# Side-chain substitutions in a minibinder against a lipocalin-like protein

The target is a lipocalin-like domain-containing protein from Bacteroidales, and the binder is a helical design of 66 residues.

Target sequence: MNFKGSHVLLLFFLSNLLFLSCSDDKDILKLDAESLKQTSWSGQHIESYNGGENVLYSEVGIIFYTTETGRYDLKYETDVDPSITEFEYFVDGKLLFIKNNISLGGYWLLIEKSKDKMVLEQSSGGEYSYKATLILERRH

Starting binder sequence: DEDREFLEQIIEPPAMMVVGDEDKAKELTEDFLEWVIETTGMSPEELFGRISLLKEKFQEYVDLIQ

Predicted starting complex, target first:
Amino acid sequence: MNFKGSHVLLLFFLSNLLFLSCSDDKDILKLDAESLKQTSWSGQHIESYNGGENVLYSEVGIIFYTTETGRYDLKYETDVDPSITEFEYFVDGKLLFIKNNISLGGYWLLIEKSKDKMVLEQSSGGEYSYKATLILERRH
Amino acid sequence: DEDREFLEQIIEPPAMMVVGDEDKAKELTEDFLEWVIETTGMSPEELFGRISLLKEKFQEYVDLIQ
């Protein structure tokens, strides 16, 4: 984990944990593993390196199999074949953690959500060093 | 070269997630790139054409050294 990025995500994560004891009347920007399981998503994965100097685009598919496991595939423009990765995950409020050291691994912050769309964001070393965005649509 | 430098930029963030230290992440990145070039026989230019493969190999390398 990136110490600087982990500090920001950790503090946000801890704040959400503290709020778990509070009443949750109308929380529309929230992840729920029971709602995610057995769902399939596709879209774009956008990675910005070195403060935006280099940007990579990949096509992404994510299947949440259970409340704790899933699979994603990524295909960059130059790839012949997509990569496929099985993963373990958990959610907590707006946070999605994918247990993986590469690609979609790490902490993702949900920043937009509707019936059939989700947008999540990840950063390391502050918002200008490395940033990744997942723009996902529900597959039916 | 420019291809190798870009590969370093791609690998440094996940390397930082593994080791949690900036200097060690750069070291891990360089050690990995040396290993993957030797193991696959692919040049930095060829690896840049196969970014998904590069990332899969990085996970493989991390598993080997843990």

The site spans several target strands and their adjoining loops. Binder helix 1 lies against target Y49, N54, L56 and Y130, while the end of helix 3 meets target T78. Helix 4 makes polar contacts with target E47, Y76 and D79 and reaches the loop carrying target I102. All structures and binding effects described here are computed, not measured.

1. The double mutant Q9M, Q59F is predicted to stabilize the complex. In helix 1, M9 trades the glutamine's hydrogen bond to target N54 for packing against Y49 and N54. In helix 4, Q59 only grazes the target loop, whereas F59 rests on its N101 and I102. Both substitutions plausibly bury more nonpolar surface, although their shares cannot be separated here. This mutant becomes the working design.

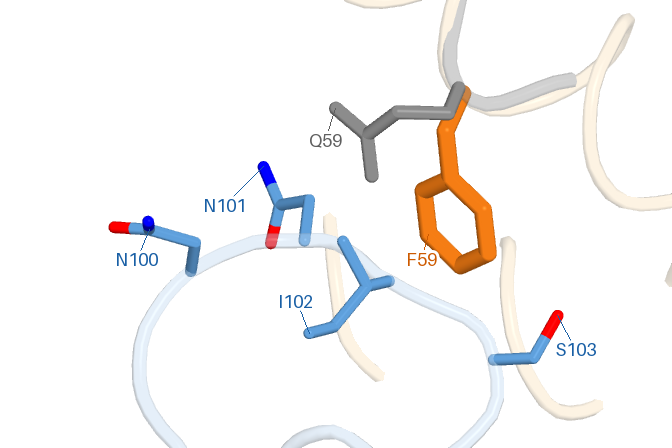
Q59F beside target N100, N101, I102 and S103, with the old side chain gray, the new one orange and target residues blue. These views use one predicted model apiece and draw its polar contacts as dashes; the text follows the consensus of the predictions, so the two can differ.

2. F59R underperforms in silico, and the working design keeps F59. Arginine still reaches target I102 but loses N101, and binder F48 loses its backbone hydrogen bond to target T78. A flexible, charged chain probably covers the I102 loop less well than a flat ring.

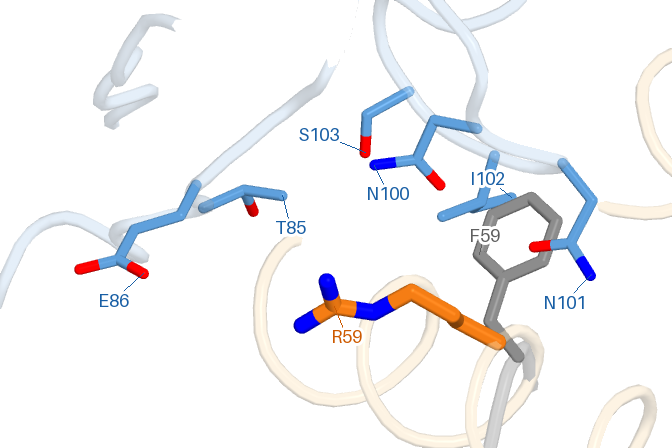
F59R with target T85, E86 and N100 through S103.

3. Together, S52E and K55R in helix 4 are expected to reduce affinity and are set aside. S52 hydrogen-bonds to target D79 and the L74 backbone, while E52 turns to target S83 and S103. R55 preserves the lysine's links to target E47 and Y76 and adds hydrogen bonds to Y49 and S103. However, binder I51 also loses its backbone bond to target D79, suggesting that the new contacts do not repay the loss of that anchor.

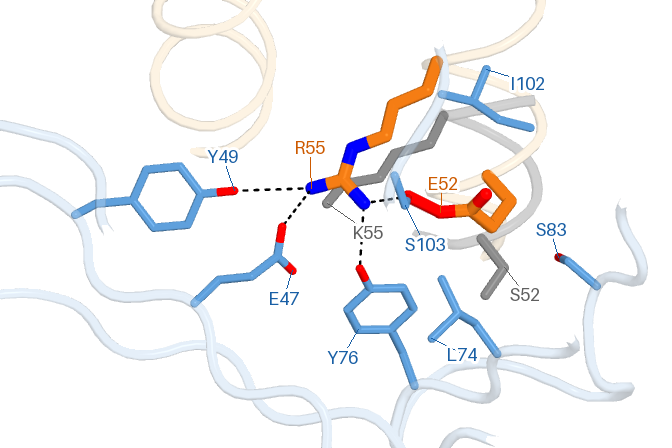
S52E and K55R among target E47, Y49, L74, Y76, S83 and S103.

4. The calculation strongly disfavors M9F with I51Q, so neither is kept. F9 touches target N54 but lacks the methionine's contact with Y49. In helix 4, Q51 retains the isoleucine's contacts with target Y76 and D79 and adds a hydrogen bond to T78. The cost may come from a rigid ring fitting poorly at 9, a polar amide replacing a hydrophobic group at 51, or both.

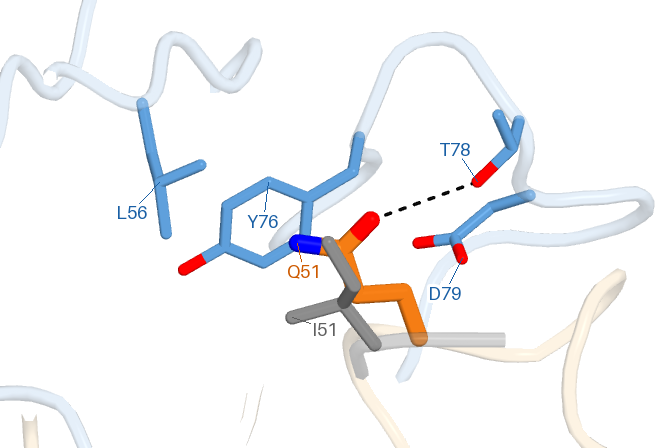
I51Q with target L56, Y76, T78 and D79.

5. F48L, in helix 3, is predicted to boost binding and enters the working design. F48 makes a backbone hydrogen bond to target T78, which L48 only brushes in this model. No new contact appears, so the contacts do not explain the gain.

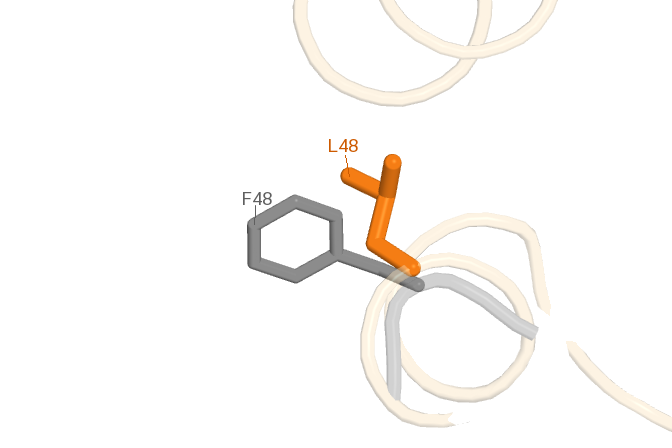
F48L, with no target residue near enough to be drawn.

6. F59V is predicted to destabilize the complex severely, and F59 stays. The ring now spans target N101, I102 and S103, whereas valine reaches only I102. Hydrophobic character alone appears insufficient without the size to cover this loop.

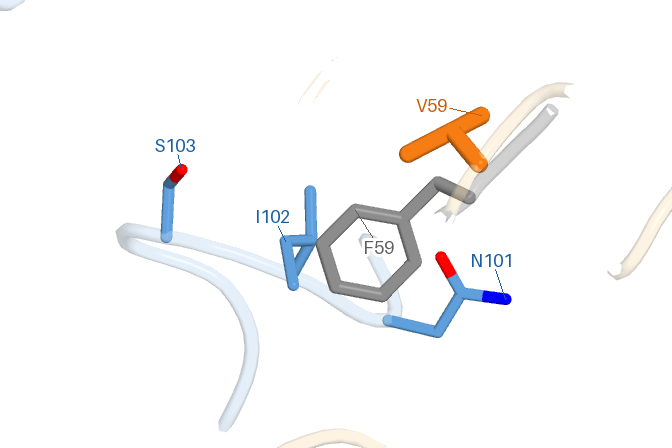
F59V beside target N101, I102 and S103.

7. The mutant P44S, F59Q is disfavored by the calculation and is dropped. Position 44, in helix 3, has no lasting target contact with either side chain. Q59 hydrogen-bonds to target N101 and lies against N101 and I102, but gives up S103. Polar bonds may be a poor exchange for the ring's packing, though removing the proline could also affect the binder's fold.

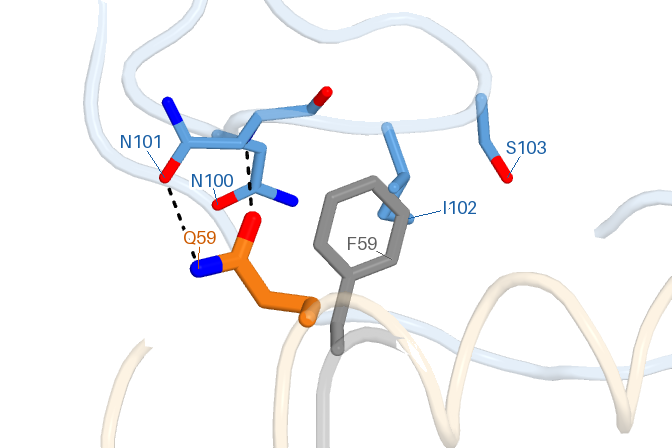
F59Q with target N100, N101, I102 and S103.

8. Combining F6M and E12F in helix 1 is expected to enhance affinity, and both join the working design. M6 largely withdraws from target N54 and L56, on which F6 rests. E12 contacts target Y128, while F12 covers G126 as well, and binder M9 now also meets Y128. An aromatic ring should suit a tyrosine and the exposed backbone of a glycine, but neither substitution is tested alone.

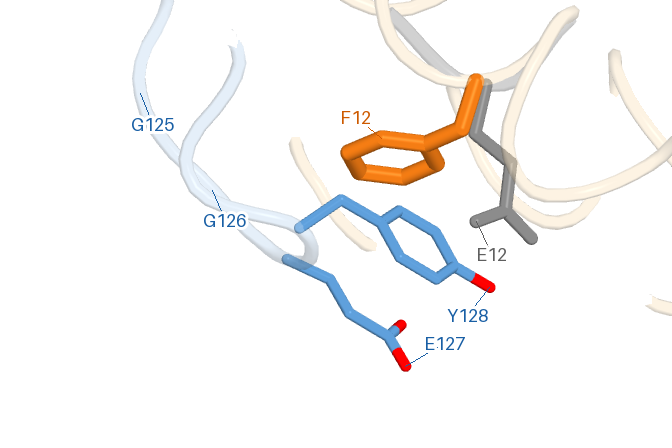
E12F beside target G125, G126, E127 and Y128.

9. P13L is predicted to diminish binding sharply, so the proline remains. In helix 1, P13 sits against target Y49 and Y130, and leucine keeps only Y130. Binder F12 also loses target G126, and binder M17 loses target Q122 and Y130. The compact proline, or the helix shape it imposes, probably lets its neighbors settle onto the target.

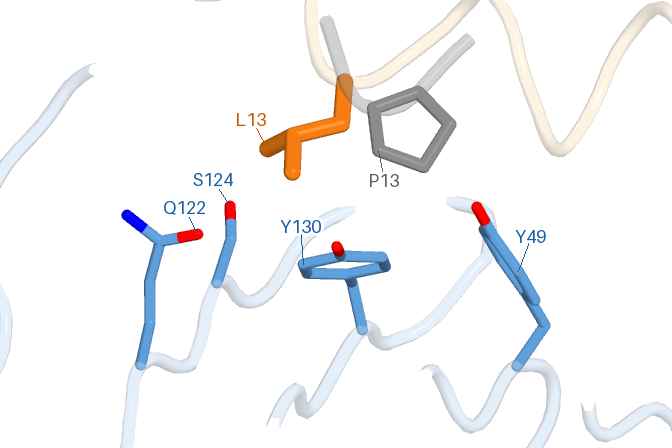
P13L among target Y49, Q122, S124 and Y130.

10. E22D with K26R, both in helix 2, leaves predicted binding about the same, and the working design is unchanged. E22 touches target G126 and hydrogen-bonds to the backbone of E127, but lies near that residue's negative charge. The shorter D22 sheds most of this contact along with the likely repulsion, and the effects may cancel. R26 preserves the lysine's salt bridge to target E127.

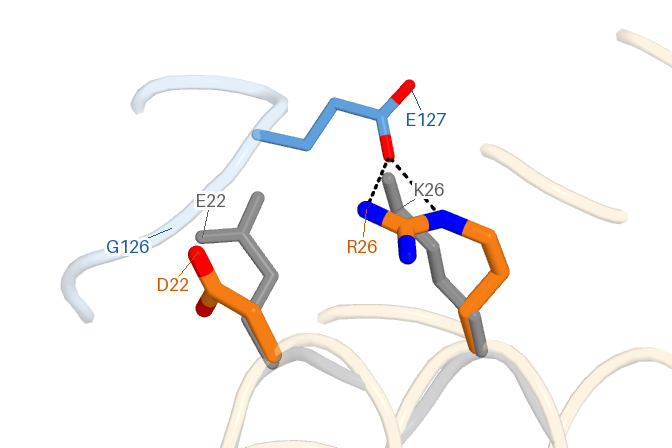
E22D and K26R beside target G126 and E127.

11. E8M makes no appreciable difference in silico and is not adopted. Either side chain at this helix 1 position only skims target Y128, so the added hydrophobic group seems to have little to bury.

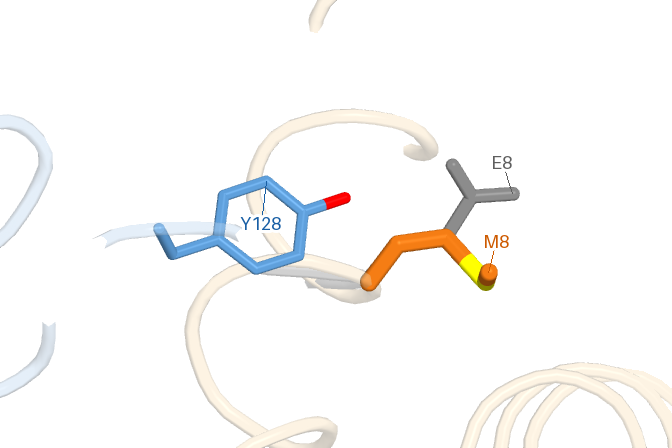
E8M near target Y128.

12. The pair I10L, K26V is expected to reduce affinity greatly and is discarded. In helix 1, I10 leans on target L56, whereas L10 contacts Y49 instead. V26 cannot form the salt bridge to target E127, and binder M9, F12 and E22 lose packing on the same loop. A looser hold on that loop is a plausible cause, but either substitution could contribute.

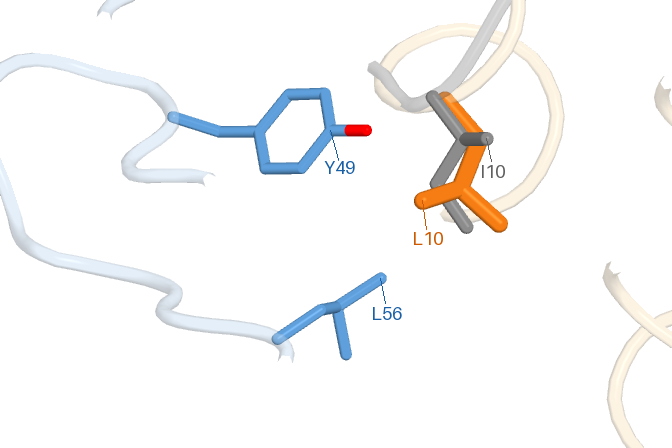
I10L with target Y49 and L56.

13. R50L, in the loop before helix 4, underperforms in silico, and R50 is retained. Arginine has only marginal contact with target T78 and D79, and leucine only with D79. Binder M17 also loses target Y130. The local contacts explain little, although a positive charge may be useful near the acidic D79.

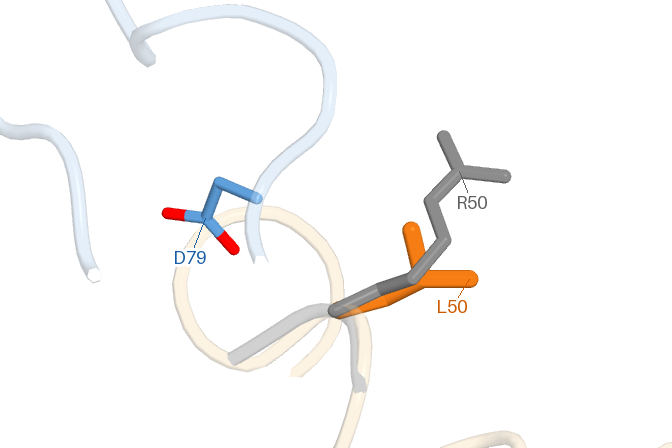
R50L near target D79.

14. I10A with K26E is heavily disfavored by the calculation, leaving the working design as it is. Alanine scarcely reaches target L56, and E26 replaces the salt-bridge partner of target E127 with a like charge. The binder shifts on the target, forming some new contacts while its M9, F12 and M17 lose others. As in mutant 12, lost packing cannot be separated from lost charge pairing.

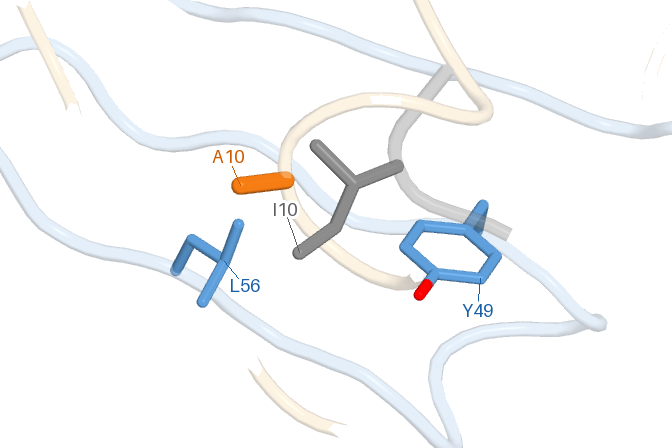
I10A with target Y49 and L56.

15. M6F combined with F59E is predicted to diminish binding, and neither is carried forward. The restored F6 lies against target Y49, N54 and L56, far more contact than M6 makes, but E59 keeps only I102 of the ring's target partners. Binder F12, P13 and M17 also lose contacts. An uncovered loop at position 59 fits the earlier mutants, though F6 may play a part.

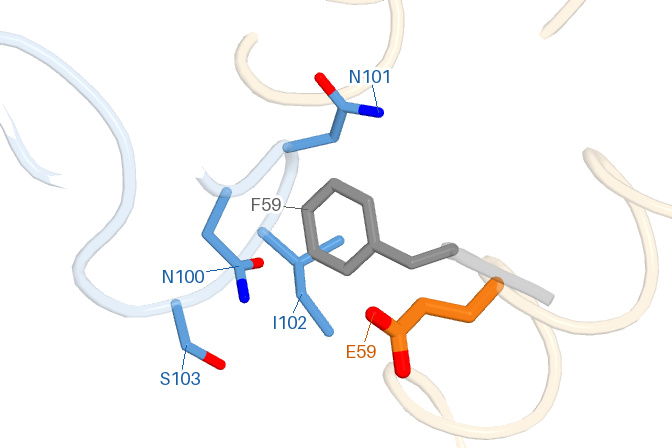
F59E beside target N100, N101, I102 and S103.

16. F59N underperforms by a wide margin in silico, so F59 is kept. Like valine, asparagine touches target I102 and misses N101 and S103. These short side chains, one nonpolar and one polar, both fare especially poorly, which suggests that reach matters here.

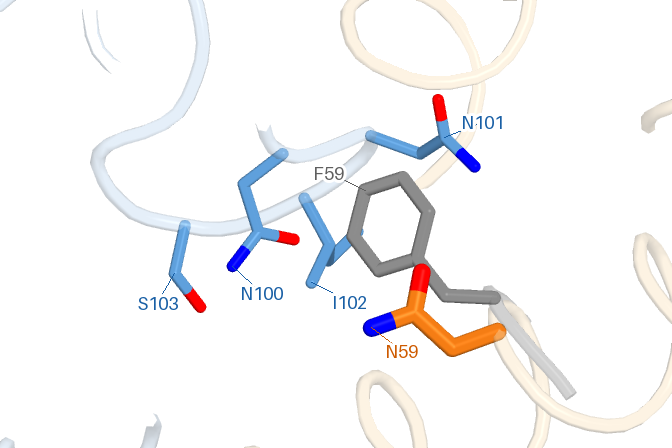
F59N beside target N100, N101, I102 and S103.

The best design is mutant 8, which carries F6M, Q9M, E12F, F48L and Q59F. It far outperforms the starting binder in silico, and its interface is predicted with confidence.

Final binder sequence: DEDREMLEMIIFPPAMMVVGDEDKAKELTEDFLEWVIETTGMSPEELLGRISLLKEKFFEYVDLIQ

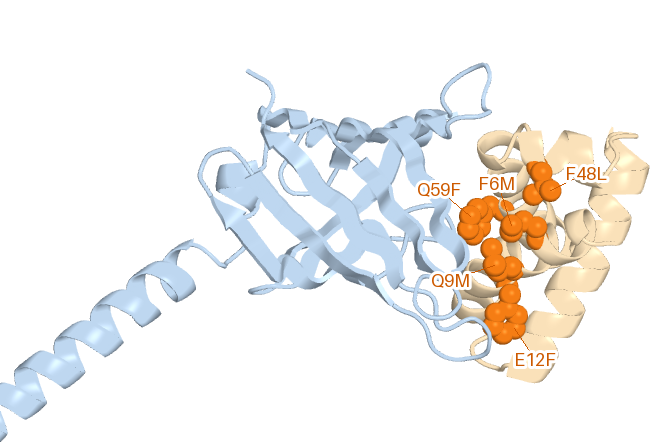
The whole final complex, with the target pale blue, the binder pale orange and side chains that differ from the start as orange spheres.

Against this target, the predictions favor broad nonpolar packing held in place by polar anchors. The clearest preference is for phenylalanine at binder position 59, across target N101, I102 and S103. In helix 1, they favor compact P13 against target Y49 and Y130. Paired substitutions give less direct support to flexible M9 on target Y49, N54 and Y128, branched I10 on target L56, and aromatic F12 on target G126 and Y128. The same caution applies to hydrophobic I51 in helix 4, on target L56 and Y76.

The favored polar arrangement places small S52 at target D79, K55 at target E47 and Y76, and a positive side chain at position 26 opposite target E127. Binder L48 and G49 make backbone hydrogen bonds to target T78 in the final model, though the preferences for L48 and R50 remain largely unexplained. The predictions argue against short or charged side chains at 59, leucine at 13, and combinations that release target D79 or E127, even when they add hydrogen bonds elsewhere.